# Side-chain requirements of a nanobody directed at a bacterial DUF1905 protein

The target was a bacterial DUF1905 domain-containing protein: MTGILKYDFSAKVWQYPSPGGWYFVSLPENIAKEIRANLKKEEEGWGRLKATAEIGKSQWKTAIWFDTKMNTYLLPLKAEIRKKENIFNGKIVDATILL

The starting binder was a 121-residue nanobody (VHH): QLQLVESGGGLVQPGGSLRLSCAASGFTVGYYFMAWVRQPHGKGLEYIATIISSSDSTWYSDSVKGRFTISRDNAKNTLYLQMNSLKPEDTAMYYCARLNPEDDDGTIDYKGQGTQVTVSS

This is the structural model for those sequences.
């Protein structure tokens, strides 16, 4: 299988409401539905798909995690990337996910 | 300081049941991706059950699916593993783990000292 699926989207950054909580963006539901339809069999058993993410000038290996209650994938934003790209709670970012 | 303290292990006959507990301190379990992992003597770690933070979405390895149940009590800040229909191959040290969702490898961020489960006649 040689195809790489590419999804571009904008999303608002949110943080879990605790000190030191992780930062995420939620993928738009239409993109999440398409990813699930195409790649559900590729998930690592808890809705986790390995991905390459891109925001601004940064590209990094990560994973997206399906949350059944939010009915979408969560993309974690690690501290290194947030620092480089000036990402903070509530910022709208343009992101690319390569699957 | 962050701590994960497992308890509830012991010696049990095949077909028996045990309930493991993992008391967490220094963080709120409901905000983190948590897992039970086990290590049979002389072998590597096996992820056996995972619970995703905000939703109680759960995953189980094929070796335990249908027999084990992961759960948590956010008021007690405690993670549980209910183990039913135990088999000798379930014998292992069982660890409670906090996962780091930022890496593509599913890296364990913190792991407790473990509790031994031995399933034997």
């Amino acid at each position: 299988m040689t195809g790489i699926l590419k999804y571009d989207f904008s999303a608002k950054v949110w943080q879990y409401p605790s000190p030191g909580g992780w930062y995420f963006v939620s993928l738009p539901e239409n993109i999440a539905k398409e990813i699930r339809a195409n790649l559900k069999k590729e998930e690592e058993g808890w809705g986790r798909l390995k991905a390459t993410a891109e925001i601004g000038k940064s590209q990094w290996k990560t994973a997206i995690w399906f949350d059944t209650k939010m009915n979408t994938y969560l993309l974690p934003l690690k501290a290194e990337i947030r620092k480089k790209e000036n990402i903070f709670n509530g910022k709208i970012v343009d992101a690319t996910i390569l699957l | 300081q962050l701590q994960l303290v497992e308890s509830g292990g012991g010696l049990v006959q095949p077909g028996g049941s045990l309930r493991l507990s993992c008391a967490a301190s220094g963080f709120t379990v409901g905000y983190y991706f948590m897992a039970w992992v086990r290590q049979p003597h002389g072998k590597g770690l096996e992820y056996i059950a995972t619970i995703i933070s905000s939703s109680d979405s759960t995953w189980y390895s094929d070796s335990v699916k249908g027999r084990f149940t992961i759960s948590r009590d956010n008021a007690k800040n405690t993670l549980y593993l209910q183990m039913n229909s135990l088999k000798p191959e379930d014998t292992a040290m069982y660890y409670c783990a906090r996962l780091n969702p930022e890496d593509d490898d599913g890296t364990i961020d913190y792991k407790g000292q473990g509790t031994q489960v031995t399933v034997s006649s």

The target site combined strand residues, including Phe24, Thr62, Trp65, Asp67 and Pro76, with loops bearing Tyr16, Trp22, Trp46, Arg48 and Lys69. It thus offered aromatic surfaces interspersed with polar and charged groups. Residues are numbered sequentially along each chain, rather than by an antibody convention. All structures and outcomes were computational predictions, and none was tested experimentally.

1. Following P101S, the target was predicted to be bound less well than by the starting design, which remained the current lead. Binder Pro101 had rested against target Trp22 and Trp65, with a backbone hydrogen bond to the latter. The serine variant could not be placed reliably, suggesting a need for proline's rigid, nonpolar ring.

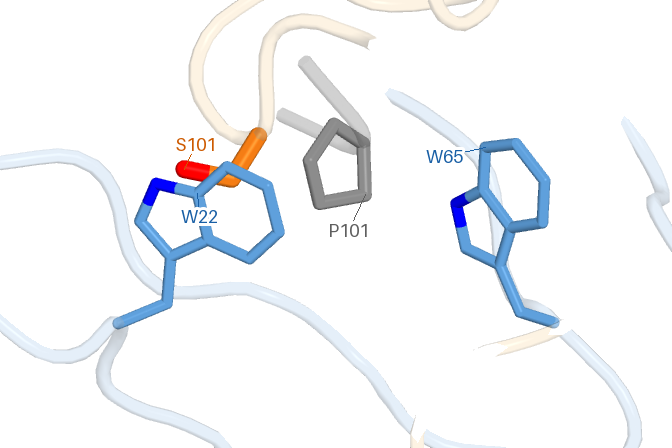
P101S overlaid on the earlier pose, with the old side chain gray, the new one orange, and target Trp22 and Trp65 blue. In every panel, a dashed line is a polar contact in that particular model; only those that persist from model to model count as bonds in the text.

2. When W59S was made, predicted binding improved, and the variant became the current lead. The binder's tryptophan had contacted target Gly45 and Trp46, whereas serine met only Trp46. A small side chain may have suited this loop better.

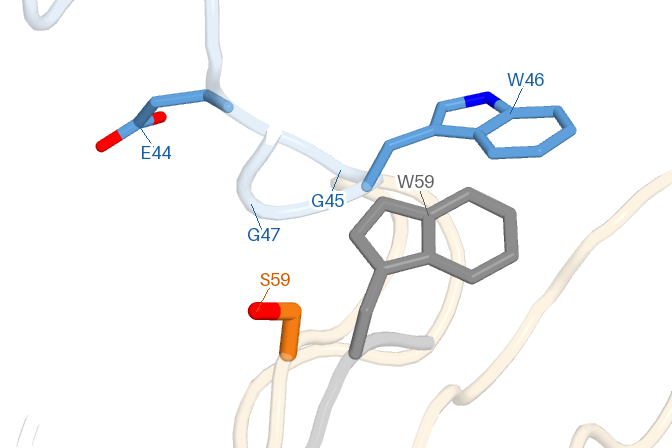
W59S beside target Gly45 and Trp46.

3. Per the model, T50F with D105V probably lowered affinity, and both were dropped. Phenylalanine replaced a marginal contact with target Trp46 by packing against Trp46 and Trp65, while binder position 105 still only grazed target Arg48. The added contact did not explain the loss.

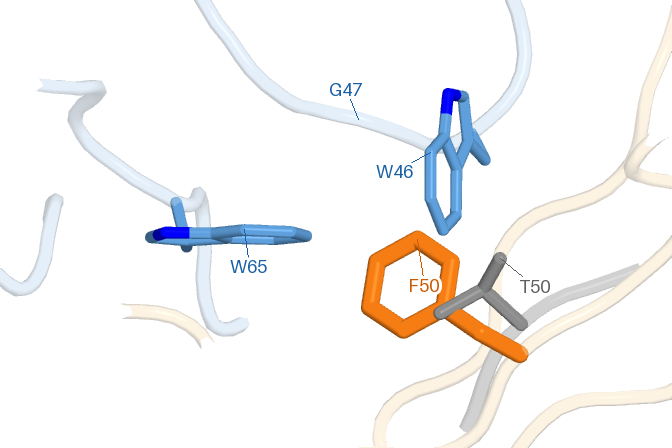
T50F near target Trp46, Gly47 and Trp65.

4. Within the binder, E102A increased predicted affinity and was carried forward. Glutamate had contacted target Trp22 and Lys78 and formed a salt bridge with Arg82. Alanine kept Trp22, reached Pro76 and hydrogen-bonded through its backbone to Thr62. Binder Pro101 also gained target Pro76, and the backbone of binder Asp103 bonded to target Arg48. Closer seating of the loop apparently outweighed the lost salt bridge.

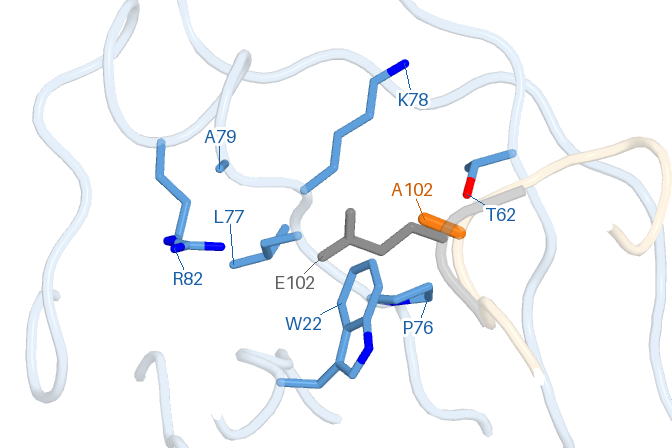
E102A among target Trp22, Thr62, Pro76, Lys78 and Arg82.

5. Following S54G, the target was expected to be bound about as well as by the current lead, which was retained. Both residues only brushed target Tyr16. New contacts from binder Tyr31 to target Pro19 and from binder Ser55 to target Lys69 brought no evident benefit.

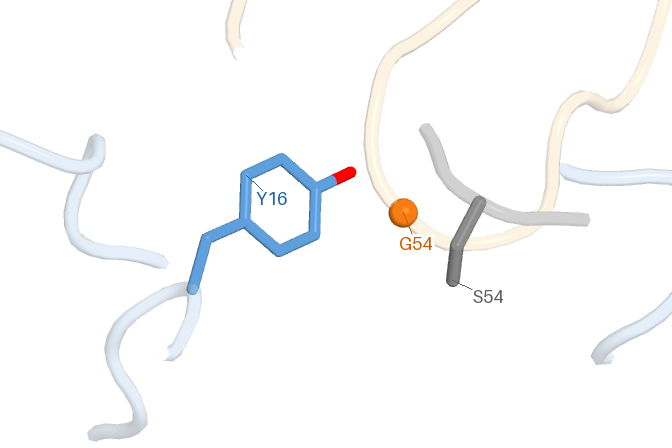
S54G beside target Tyr16.

6. With I52R, predicted binding was far poorer, and the substitution was discarded. Isoleucine had lain against target Trp65 and Asp67; arginine instead hydrogen-bonded to the Trp46 backbone. A long, charged side chain was probably a poor replacement for compact hydrophobic packing.

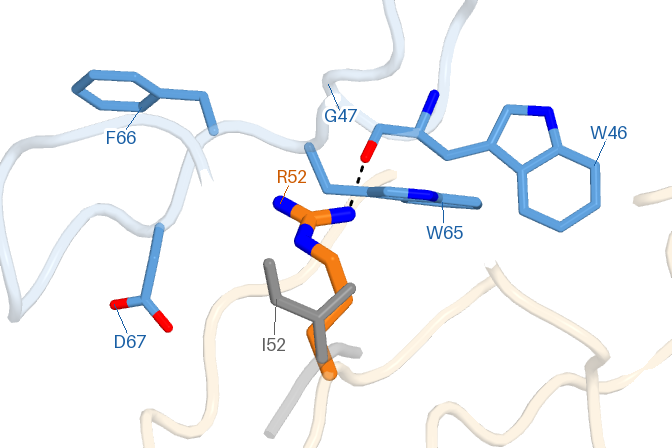
I52R near target Trp46, Trp65 and Asp67.

7. Per the model, S54V probably left affinity about the same, and the current lead stood. Valine extended serine's faint contact with target Tyr16 into packing against Trp14, Tyr16 and Phe24. Binder position 54 therefore seemed tolerant, with little to gain from extra nonpolar contact.

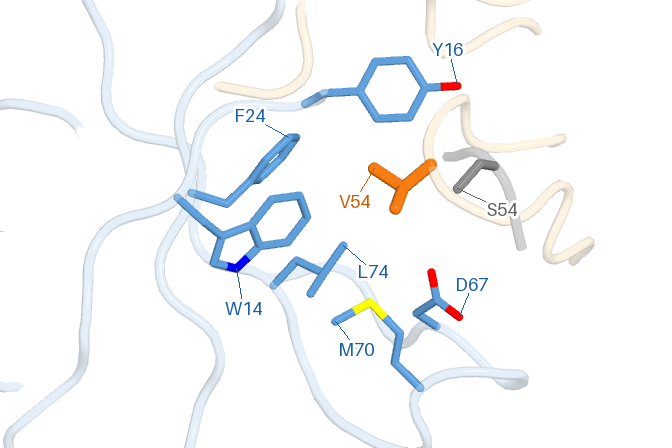
S54V among target Trp14, Tyr16 and Phe24.

8. Within the binder, P101V with D103S sharply decreased predicted affinity, and neither was kept. Proline had engaged target Trp22, Trp65 and Pro76, and the aspartate backbone had bonded to Arg48. The variant had no dependable placement. Losing proline was a plausible cause, given trial 1, but was not isolated here.

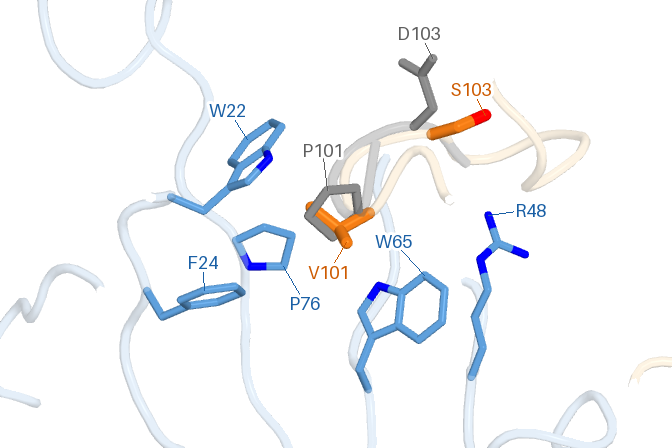
P101V and D103S with target Trp22, Arg48, Trp65 and Pro76.

9. Following T50F and S55E, modelled binding was weaker, leaving the current lead unchanged. Phenylalanine met target Trp46 and Trp65 but gave up threonine's hydrogen bond to the Trp46 backbone. Glutamate lost serine's bond to target Asp67 and its contact with Lys69, and may have been repelled by Asp67. Either substitution could have been responsible.

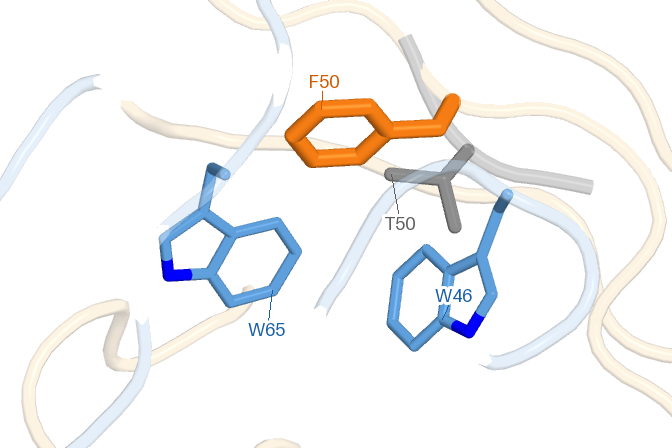
T50F beside target Trp46 and Trp65.

10. When S53G and D56G were made together, predicted binding improved, and both entered the current lead. Binder position 53 lost hydrogen bonds to target Tyr16 and Asp67, keeping only a light touch on Tyr16. Position 56, previously without a stable contact, now grazed target Lys69. These contacts did not explain the gain, although the glycines may have let the loop relax.

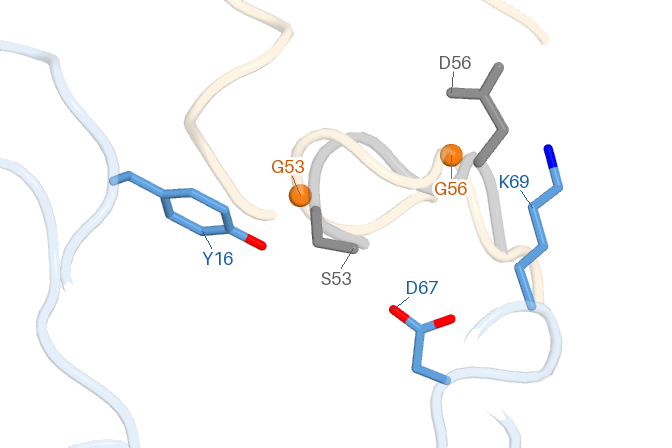
S53G and D56G near target Tyr16, Asp67 and Lys69.

11. Per the model, D103E probably made little difference to affinity, and it was not adopted. Both residues bonded to target Arg48 through the binder backbone, which a longer acidic side chain need not disturb.

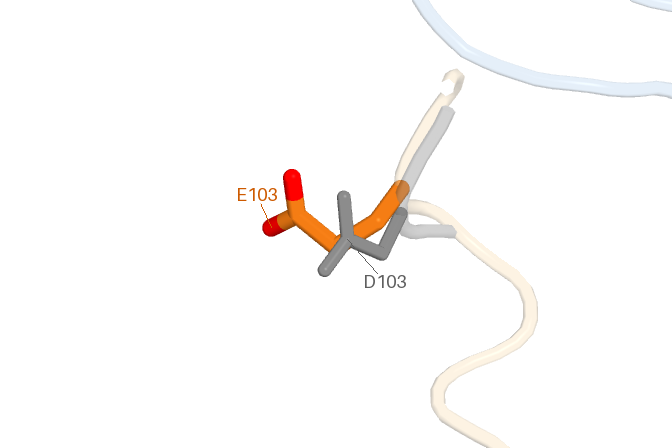
D103E, with no target residue close enough to be drawn.

12. Within the binder, Y32T with S54G increased predicted affinity, and the pair was carried forward. Threonine lost tyrosine's slight contacts with target Ser18, Pro19 and Gly20, while binder position 54 still skimmed target Tyr16. Binder Gly53 gained a backbone hydrogen bond to Tyr16, although binder Ile52 lost target Trp65 and binder Ser61 lost its bond to target Gly45. Since S54G alone had been neutral earlier, the gain may have reflected Y32T or the newly glycine-rich loop.

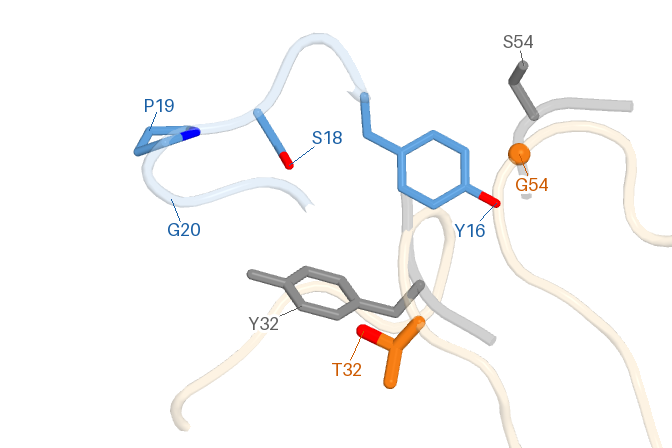
Y32T and S54G with target Tyr16, Ser18, Pro19 and Gly20.

13. Following L99R and P101Y, the target was predicted to be bound far less well, and both were rejected. Leucine had contacted target Trp46, and proline Trp22, Trp65 and Pro76. As with every replacement of binder Pro101, the model found no convincing arrangement, although arginine's charge may also have contributed.

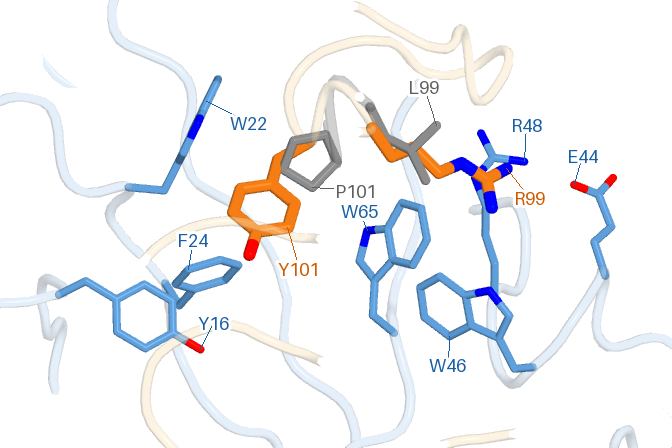
L99R and P101Y among target Trp22, Trp46, Arg48 and Trp65.

14. With D104Y, predicted binding was comparable, and the current lead was kept. Tyrosine preserved the backbone bond to target Arg48 and the contacts with Lys61 and Thr62, adding Lys50. The backbone interaction seemed to matter more than side-chain charge.

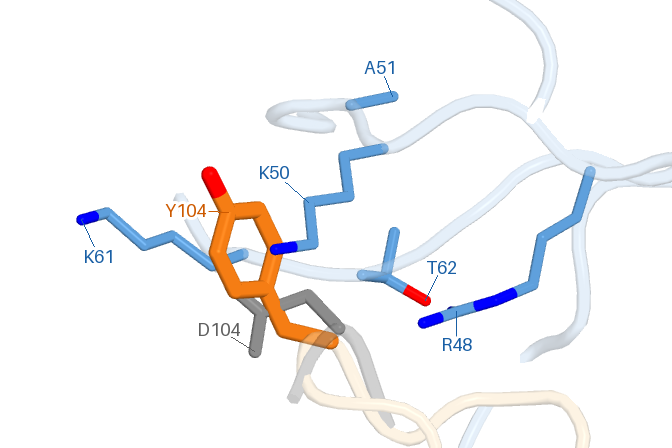
D104Y near target Arg48, Lys50, Lys61 and Thr62.

15. Per the model, F33Y with G54S probably lowered affinity greatly, and neither was retained. Binder residue 33 kept target Phe24 and Trp65 but lost Tyr16. Binder Ser54 lay more fully against Tyr16, while Gly53 lost its bond to that residue. Tyrosine's hydroxyl may have fitted poorly among the aromatic rings, but the two effects were not separated.

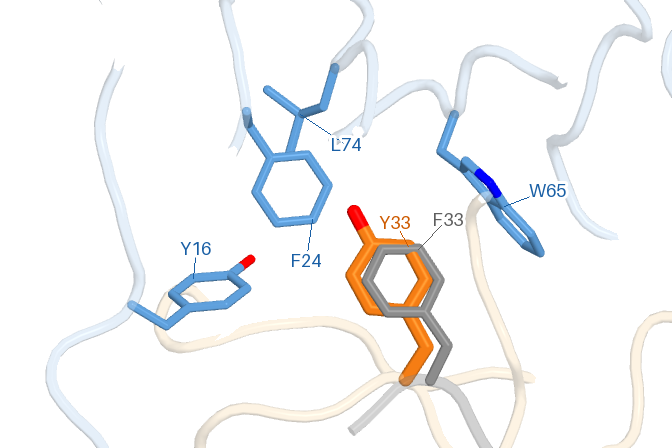
F33Y among target Tyr16, Phe24, Trp65 and Leu74.

16. Within the binder, S59L decreased predicted affinity and was set aside. Leucine pressed against target Trp46 and Gly47, which serine had scarcely reached, and binder Ser61 regained its bond to target Gly45. As in trial 2, the smaller residue was favored despite making less contact.

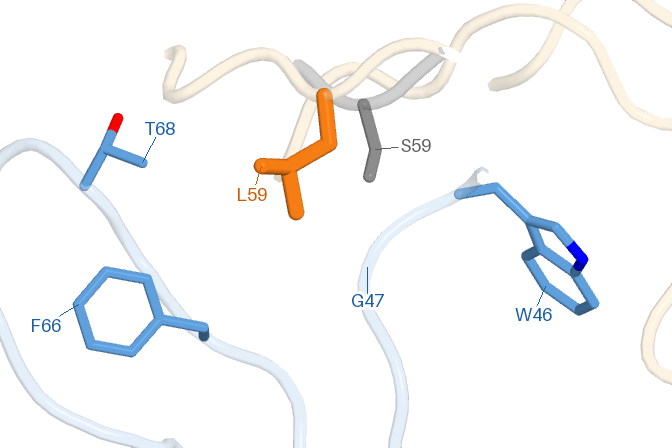
S59L beside target Trp46 and Gly47.

17. Following F33A, modelled binding was far weaker, so phenylalanine stayed. Its ring had contacted target Tyr16, Phe24 and Trp65, and without it the binder could not be positioned with confidence. A methyl group presumably left this aromatic cluster unfilled.

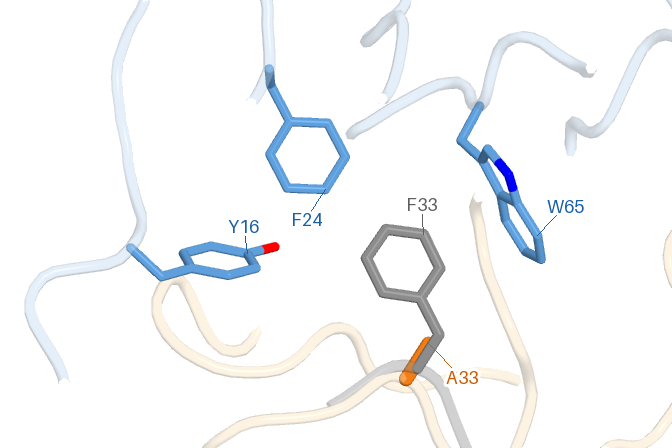
F33A with target Tyr16, Phe24 and Trp65.

18. When T107Q was made, predicted binding was poorer, and threonine was retained. Its hydrogen bond to target Arg48 disappeared, glutamine found no lasting partner, and binder Pro101 lost its packing against target Trp65. The short hydroxyl side chain may have helped to position the loop.

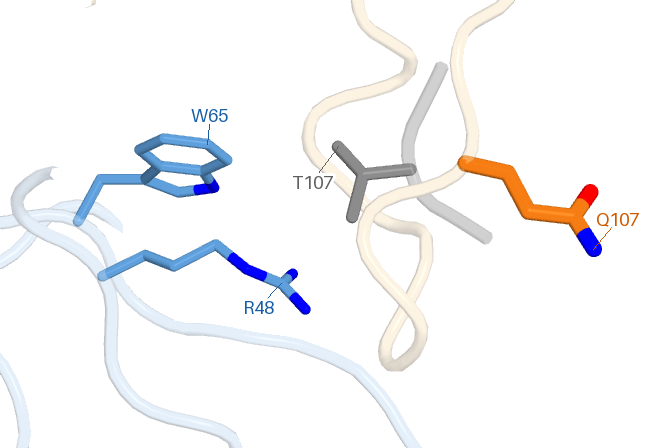
T107Q near target Arg48 and Trp65.

19. Per the model, L99W probably lowered affinity greatly, and it was not kept. Leucine had contacted only target Trp46, whereas tryptophan also reached Arg48 and Trp65. The larger ring may have crowded the interface.

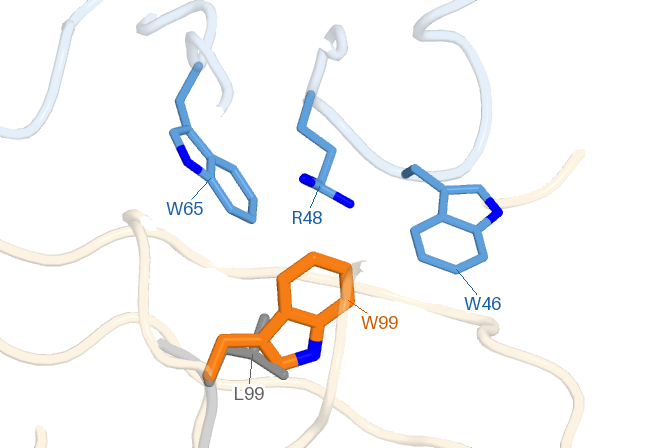
L99W among target Trp46, Arg48 and Trp65.

The best design overall carried Y32T, S53G, S54G, D56G, W59S and E102A. It was predicted to bind far better than the start, with a confidently modelled interface.

Its sequence was: QLQLVESGGGLVQPGGSLRLSCAASGFTVGYTFMAWVRQPHGKGLEYIATIIGGSGSTSYSDSVKGRFTISRDNAKNTLYLQMNSLKPEDTAMYYCARLNPADDDGTIDYKGQGTQVTVSS

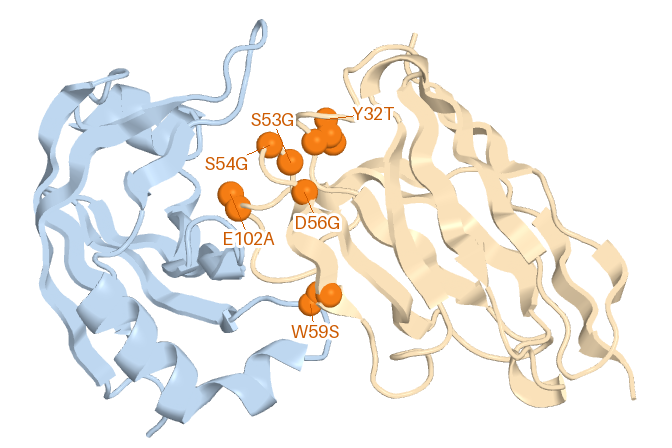
The final complex, with the target pale blue, the binder pale orange, and side chains differing from the start as orange spheres.

Taken together, the predictions favored closely fitted nonpolar side chains against the target's aromatic residues: binder Phe33 against target Tyr16, Phe24 and Trp65, binder Pro101 against target Trp22, Trp65 and Pro76, and binder Leu99 against target Trp46. Isoleucine was much preferred to arginine at binder position 52. Around this core, the short hydroxyl residues Ser55, Ser57 and Thr107 of the binder bonded to target Asp67, Thr68 and Arg48, respectively, while the backbone of binder residues 102 to 104 engaged target Thr62 and Arg48.

The predictions also favored small binder residues, namely serine at 59, alanine at 102 and, in combination, glycines at 53, 54 and 56 with threonine at 32. Positions 54, 103 and 104 tolerated the single substitutions tried. The changes to avoid were replacing Phe33 or Pro101, placing a long charged residue at 52, and adding bulk at 59, 99, 107 or possibly 50. Additional contact alone was a poor guide to predicted affinity.